The target is a cell division protein from Bacillus.

Target sequence: MRQLTDVINQILEISTNEELNSELKQIKSDASFTSPELMHMRWDSTHDLLLDHTPNPINNEMVKIFSVFSTKSENEIRESFTEV

Starting nanobody, numbered sequentially along the chain: QVQLQESGGGLVQAGGSLTLSCAVSGLTSSTSGVGWFRQAPGKEREFVAAITRRGGSTYYTDSVKGRFTISRDNAKNTVFLQMNSLKPEDTAVYYCAATRRRALFNPELEGKYHYWGQGTQVTVSS

Predicted complex (target, then binder):
Amino acid sequence: MRQLTDVINQILEISTNEELNSELKQIKSDASFTSPELMHMRWDSTHDLLLDHTPNPINNEMVKIFSVFSTKSENEIRESFTEV
Amino acid sequence: QVQLQESGGGLVQAGGSLTLSCAVSGLTSSTSGVGWFRQAPGKEREFVAAITRRGGSTYYTDSVKGRFTISRDNAKNTVFLQMNSLKPEDTAVYYCAATRRRALFNPELEGKYHYWGQGTQVTVSS
Repeated sequence: MRQLTDVINQILEISTNEELNSELKQIKSDASFTSPELMHMRWDSTHDLLLDHTPNPINNEMVKIFSVFSTKSENEIRESFTEV
Repeated sequence: QVQLQESGGGLVQAGGSLTLSCAVSGLTSSTSGVGWFRQAPGKEREFVAAITRRGGSTYYTDSVKGRFTISRDNAKNTVFLQMNSLKPEDTAVYYCAATRRRALFNPELEGKYHYWGQGTQVTVSS
């Protein structure tokens, strides 16, 4: 079972975005001792945060970050953001 | 600045239903995570329910689970609290609150919310 804090650590190894990284570190510090019900909200809120920091068109860094976050391939991520 | 306006409060008999609304206005670029809190006379304000900015997740305090439903309408920038099976213990002033942060992780903590409405009274008669 994947833990949100472990995923955030992986993202922090990729991301060069200082604002996003500051927010992710705060999420990590807040995530301790979370009930299963609250954890679902934390995953959803983290997804919203990543979307807020995603340029249009999506850049390579964010493609890697979403691939880690969702366990989808980078190709799948690019397709979900790309026009036909 | 974000502004919050509650509506829909009133007097209702025990077992009844009521829908509260929280209209969110101000910031042109985003909606914030929203929570509902309530304060009964002589008591500390307590968390009721929260919803994430895009509405993907909800969270409720145990005493309202199964009776209350939080939802939002993206087109109207409005968050709703549907309250069913109301009890006299639900009598309180209900406040909506929004965070300026883009992530809502500790929804029960008042300190995470930067914007607050004025409150709307809900009275449940026995």

All structures and effects described here come from computer prediction rather than measurement, and real binding may differ.

What happens when the nanobody's CDR3 takes R to K at position 101 and L to M at position 104?

Result: Predicted affinity stays about level, and neither change is kept. R101 hydrogen-bonds to the target's Q26, whereas K101 only grazes its E19 and D52. M104 gives up a backbone hydrogen bond to the target's S45 but packs against its M41, which may offset the losses.

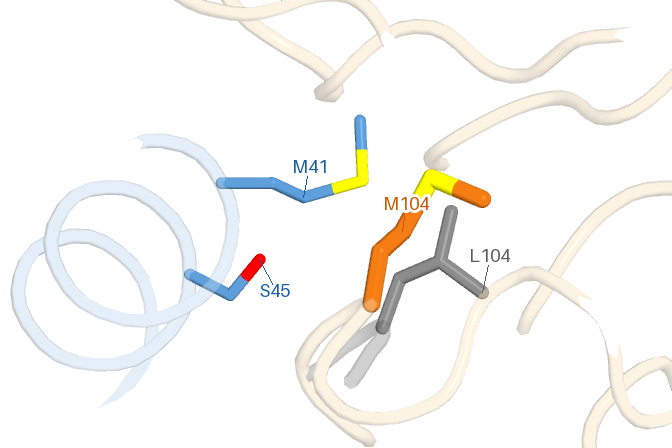
L to M at position 104 near the target's M41 and S45, with the old side chain gray, the new one orange and target residues blue. Here and below, any dashes link polar atoms that lie close in one sampled model; the description keeps to bonds found in a majority of the models.

What about A to V at position 50 in CDR2, with A to R at position 103 in CDR3?

Result: Predicted affinity decreases. The alanines lie lightly against the target's M41 and S45, respectively, and the variant cannot be placed reliably. Larger side chains may crowd these spots, though either change could be responsible.

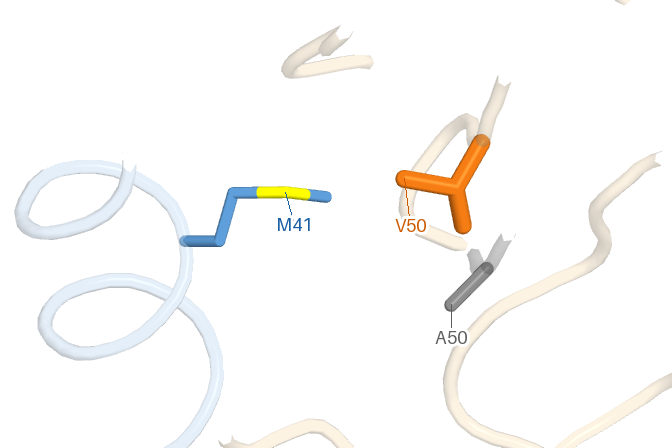
A to V at position 50, beside the target's M41.

How does F to H at position 105 in CDR3 fare?

Result: It brings a predicted loss. F105 packs against the target's I27, R42 and S45, and its backbone hydrogen-bonds to R42. With histidine, the binding arrangement becomes uncertain. A smaller, more polar ring probably suits this partly hydrophobic patch less well.

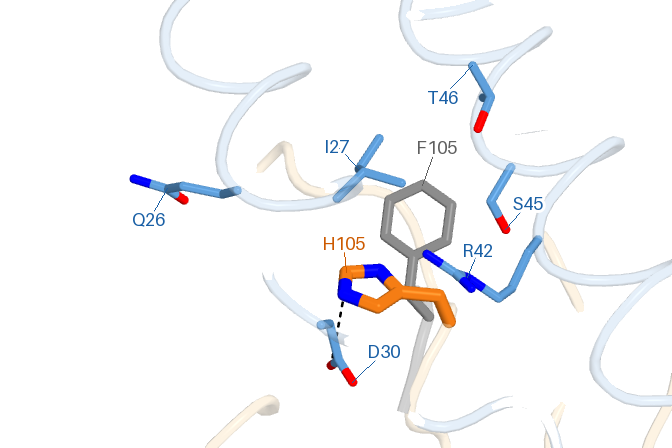
F to H at position 105, among target residues including I27, R42 and S45.

What follows from T to N at position 52 and R to N at position 54, both in CDR2?

Result: Predicted affinity falls, and no dependable complex emerges. T52 packs on the target's M41 and hydrogen-bonds to its D44, while R54 forms salt bridges with its D48 and D52. Asparagine lacks both threonine's methyl group and arginine's charge, so either change could matter.

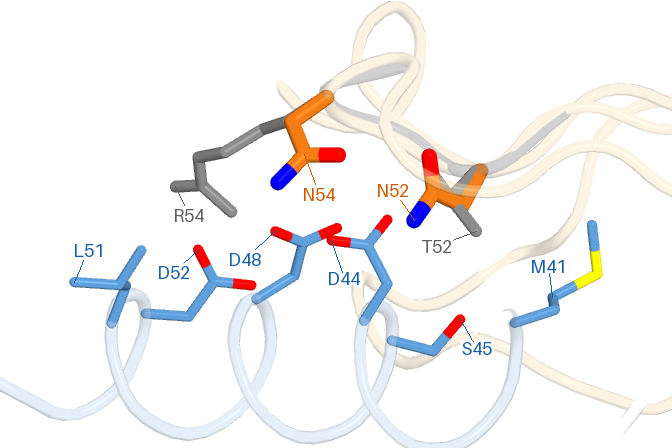
T to N at position 52 and R to N at position 54, overlaid on the earlier pose near the target's M41, D44, D48 and D52.

And S to R at position 57 in CDR2, with N to E at position 106?

Result: The pair gives a predicted loss, with no clear placement. Small S57 sits against the target's M41 and D44, hydrogen-bonding to D44 and the H40 backbone. Arginine may not fit there, and E106 would bring negative charge near the target's D30, which N106 brushes. The effects cannot be separated.

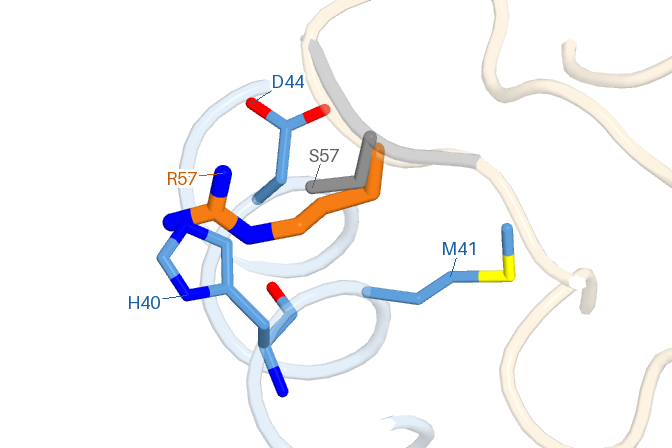
S to R at position 57, overlaid on the earlier pose beside the target's H40, M41 and D44.

What does R to Y at position 101 do?

Result: Predicted affinity decreases, and the pose becomes doubtful. R101's hydrogen bond to the target's Q26 seems an incomplete explanation, since the lysine variant loses it at no net cost. A flexible, positive side chain may suit these acidic surroundings better than a ring.

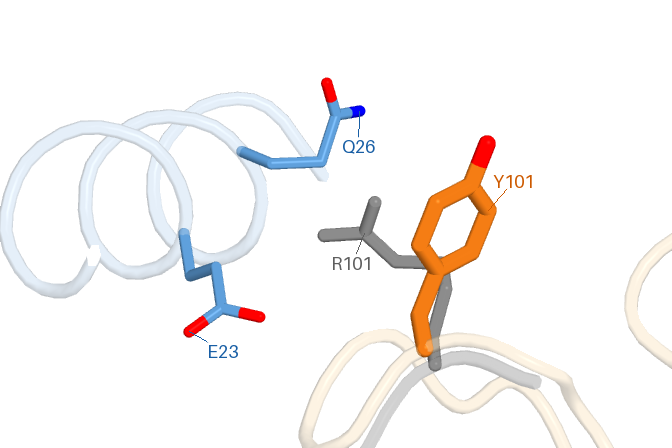
R to Y at position 101, near the target's E23 and Q26.

How does CDR2 respond to T to H at position 52 and G to H at position 56?

Result: There is a predicted loss. T52 and the G56 backbone both hydrogen-bond to the target's D44, and the variant finds no trustworthy fit. Either ring could obstruct this close approach. The starting nanobody remains the best design so far.

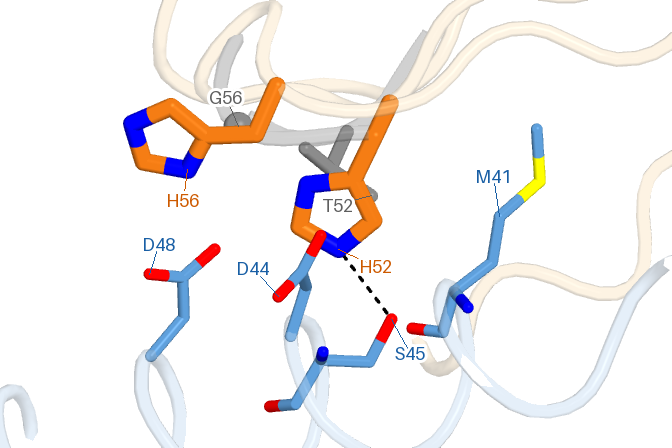
T to H at position 52 and G to H at position 56, near the target's M41, D44, S45 and D48.

What comes of E to L at position 108 in CDR3?

Result: Predicted affinity increases greatly, and this becomes the best design so far. E108 has no stable contact, whereas L108 packs against the target's F33 and L38. Covering that hydrophobic patch, and removing a negative charge near an acidic target, probably both help. The nanobody's R100 also gains a salt bridge to the target's E23, and R102 gains hydrogen bonds to its D52, although F105 and P107 lose some packing.

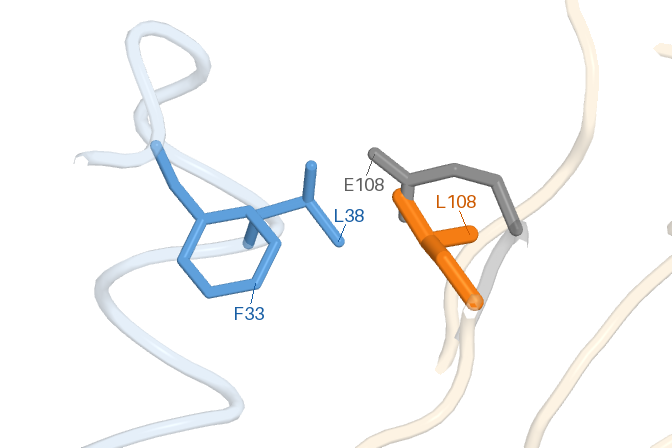
E to L at position 108, beside the target's F33 and L38.

With L108 in place, what does K to R at position 112 in CDR3 do?

Result: Predicted affinity is essentially unchanged, so the change is not kept. R112 retains lysine's hydrogen bond to the target's Q26, packs against it and adds a salt bridge to its D30. Meanwhile, the nanobody's R54 trades a salt bridge with the target's D52 for a hydrogen bond to H47, perhaps cancelling the benefit.

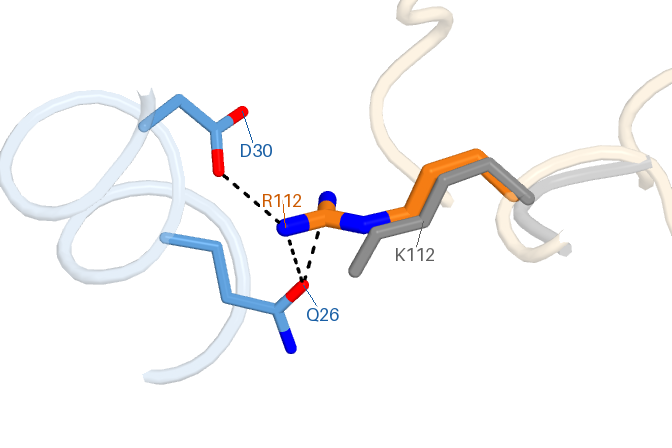
K to R at position 112, near the target's Q26 and D30.

What if R to W at position 53 in CDR2 accompanies K to R at position 112?

Result: A large predicted loss follows. R53's salt bridge to the target's D52 disappears, and W53 makes no lasting contact. R112 pairs with the target's D30, but the nanobody's R100 and N106 lose their bonds to E23 and D30. Since R112 alone is neutral, the tryptophan is the likely cause.

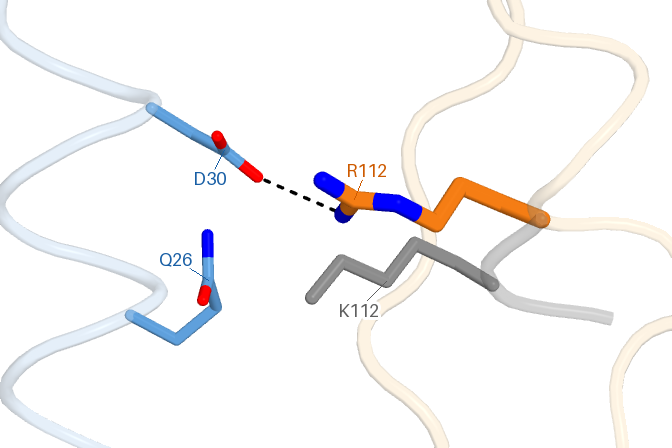
K to R at position 112, with the target's Q26 and D30.

How about R to K at position 102 in CDR3?

Result: Predicted affinity drops sharply. R102 forms a salt bridge with the target's E19, and packs against and hydrogen-bonds to its D52 and H53. K102 keeps only the salt bridge, and the nanobody's R100 and L104 lose their bonds to the target's E23. Charge alone appears insufficient: arginine's broad guanidinium group offers hydrogen bonds in more directions.

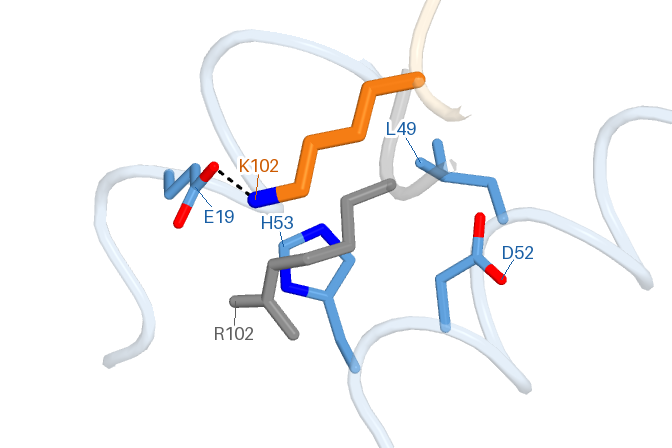
R to K at position 102, among the target's E19, L49, D52 and H53.

What happens with N to L at position 106 and K to R at position 112?

Result: There is a predicted gain, and both changes join L108 in the best design so far. N106's hydrogen bond to the target's D30 gives way to leucine packing on Q26, I27 and D30. R112 now packs on the target's Q26 and pairs with its E23, while the nanobody's L104 gains packing on E23, S45 and L49. Because R112 alone is neutral, the benefit probably comes from L106 covering the helix, or from the combination.

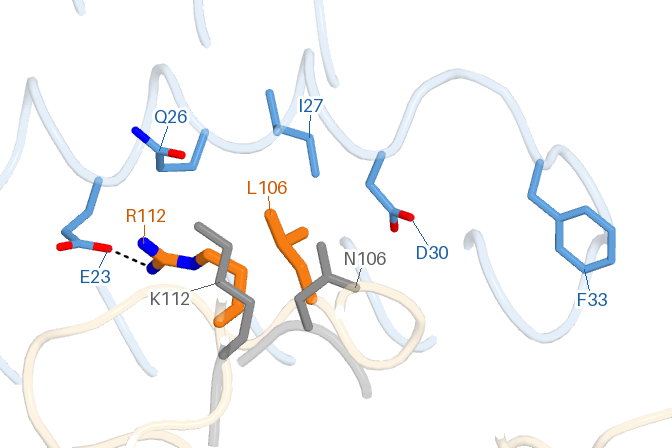
N to L at position 106 and K to R at position 112, near the target's E23, Q26, I27, D30 and F33.

On this design, what does F to L at position 105 do?

Result: Predicted affinity decreases steeply, leaving no reliable pose. F105 now only skims the target's M41 and S45, so its contacts do not explain the loss. The ring may support the shape of CDR3.

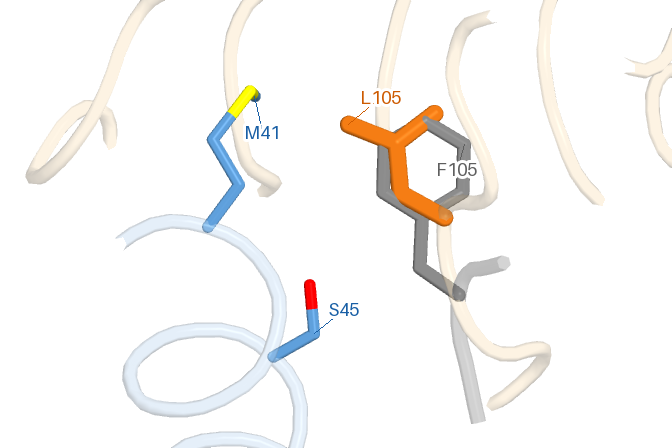
F to L at position 105, near the target's M41 and S45.

What about L to E at position 108, restoring the starting residue?

Result: The predicted loss is large. L108 packs on the target's F33, and with glutamate the complex is no longer modelled convincingly. This agrees with the earlier round at this position: the site appears to favor a hydrophobic side chain over an acidic one.

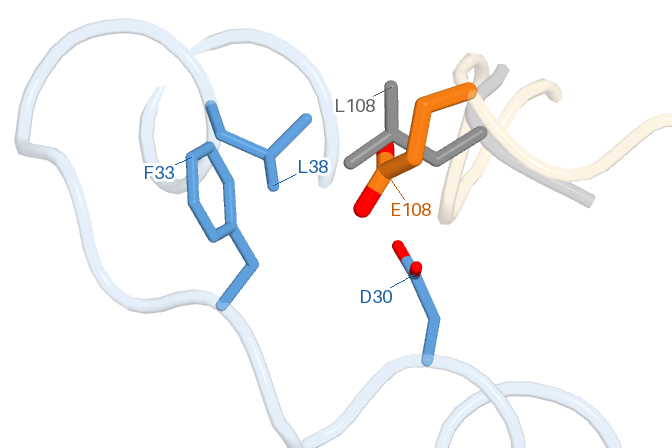
L to E at position 108, overlaid on the earlier pose near the target's D30, F33 and L38.

How do F to Y at position 105 and L to F at position 109 fare together?

Result: Predicted affinity falls a long way, and the placement is uncertain. F105 lies loosely against the target's M41 and S45, while L109 packs on its S29 and D30. The added hydroxyl or the bulkier ring at 109 could disturb CDR3, but this round cannot say which.

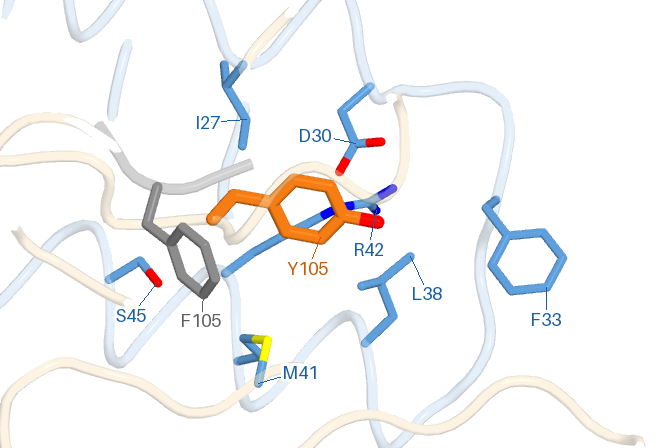
F to Y at position 105, overlaid on the earlier pose among target residues including I27, M41, R42 and S45.

What follows from R to N at position 53 and S to K at position 57?

Result: A large predicted loss results. R53's salt bridge to the target's D52 vanishes, as do S57's packing on M41 and hydrogen bond to D44. Neither replacement holds a contact. The nanobody shifts, with A50 and T52 leaving the target's M41 and R54 leaving its D48. Lost charge at 53 and added bulk at 57 are both plausible causes.

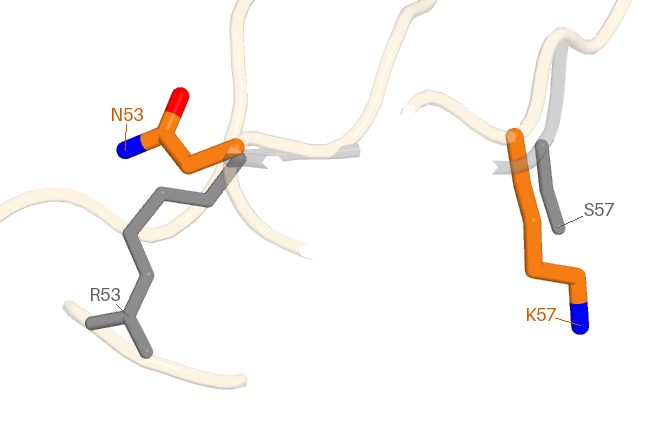
R to N at position 53 and S to K at position 57, with the old nanobody overlaid on the new pose and no target residue close enough to draw.

What does L to V at position 104 do?

Result: Predicted affinity hardly moves, and leucine stays. V104 keeps the backbone hydrogen bond to the target's E23 and the packing on E23, I27, S45 and L49, losing Q26. Some neighboring contacts loosen, but the site seems to accept a smaller hydrophobic residue.

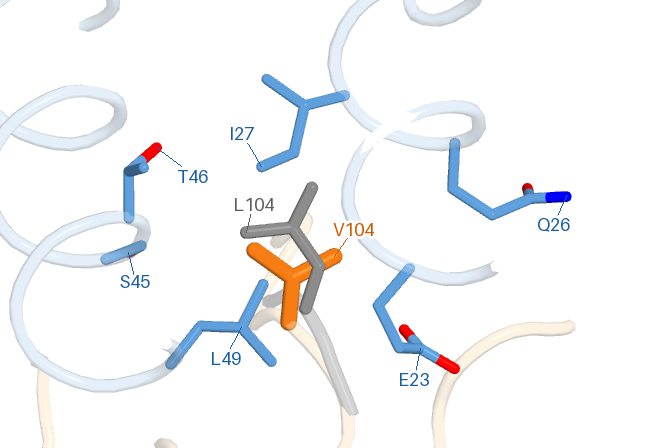
L to V at position 104, among target residues including E23, Q26, I27, S45 and L49.

The best design overall carries N to L at position 106, E to L at position 108 and K to R at position 112. It has a confidently modelled interface and a large predicted gain over the start.

Final sequence: QVQLQESGGGLVQAGGSLTLSCAVSGLTSSTSGVGWFRQAPGKEREFVAAITRRGGSTYYTDSVKGRFTISRDNAKNTVFLQMNSLKPEDTAVYYCAATRRRALFLPLLEGRYHYWGQGTQVTVSS

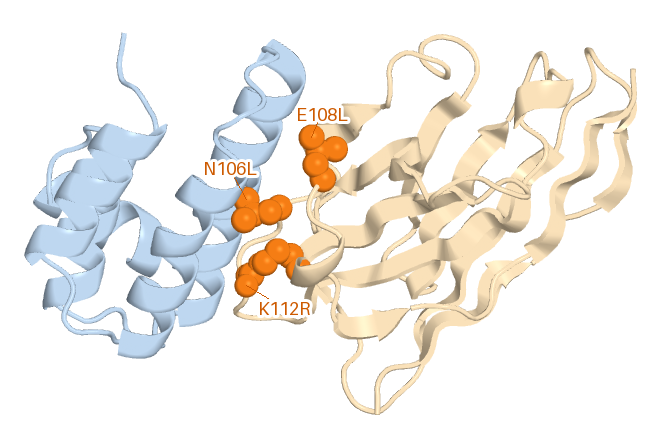
The final complex, with the target pale blue, the nanobody pale orange and the changed side chains as orange spheres.

What does this target want from a binder?

The predictions favor hydrophobic packing from CDR3, flanked by positive charges. Leucine or valine at nanobody position 104 covers the target's I27 and L49, L106 lies along its Q26, I27 and D30, and L108 meets its F33. The nanobody's Y59 and P107 cover the target's L38 and M41. Around these, the nanobody's R53 pairs with the target's D52, R54 with D48, R100 and R112 with E23, and R102 with E19.

The predictions also favor keeping F105, arginine rather than lysine at 102, and small CDR2 residues against the target's M41 and D44, though the evidence for small residues comes only from paired changes. They argue against glutamate at 108, tyrosine at 101, and giving up the positive charge at 53.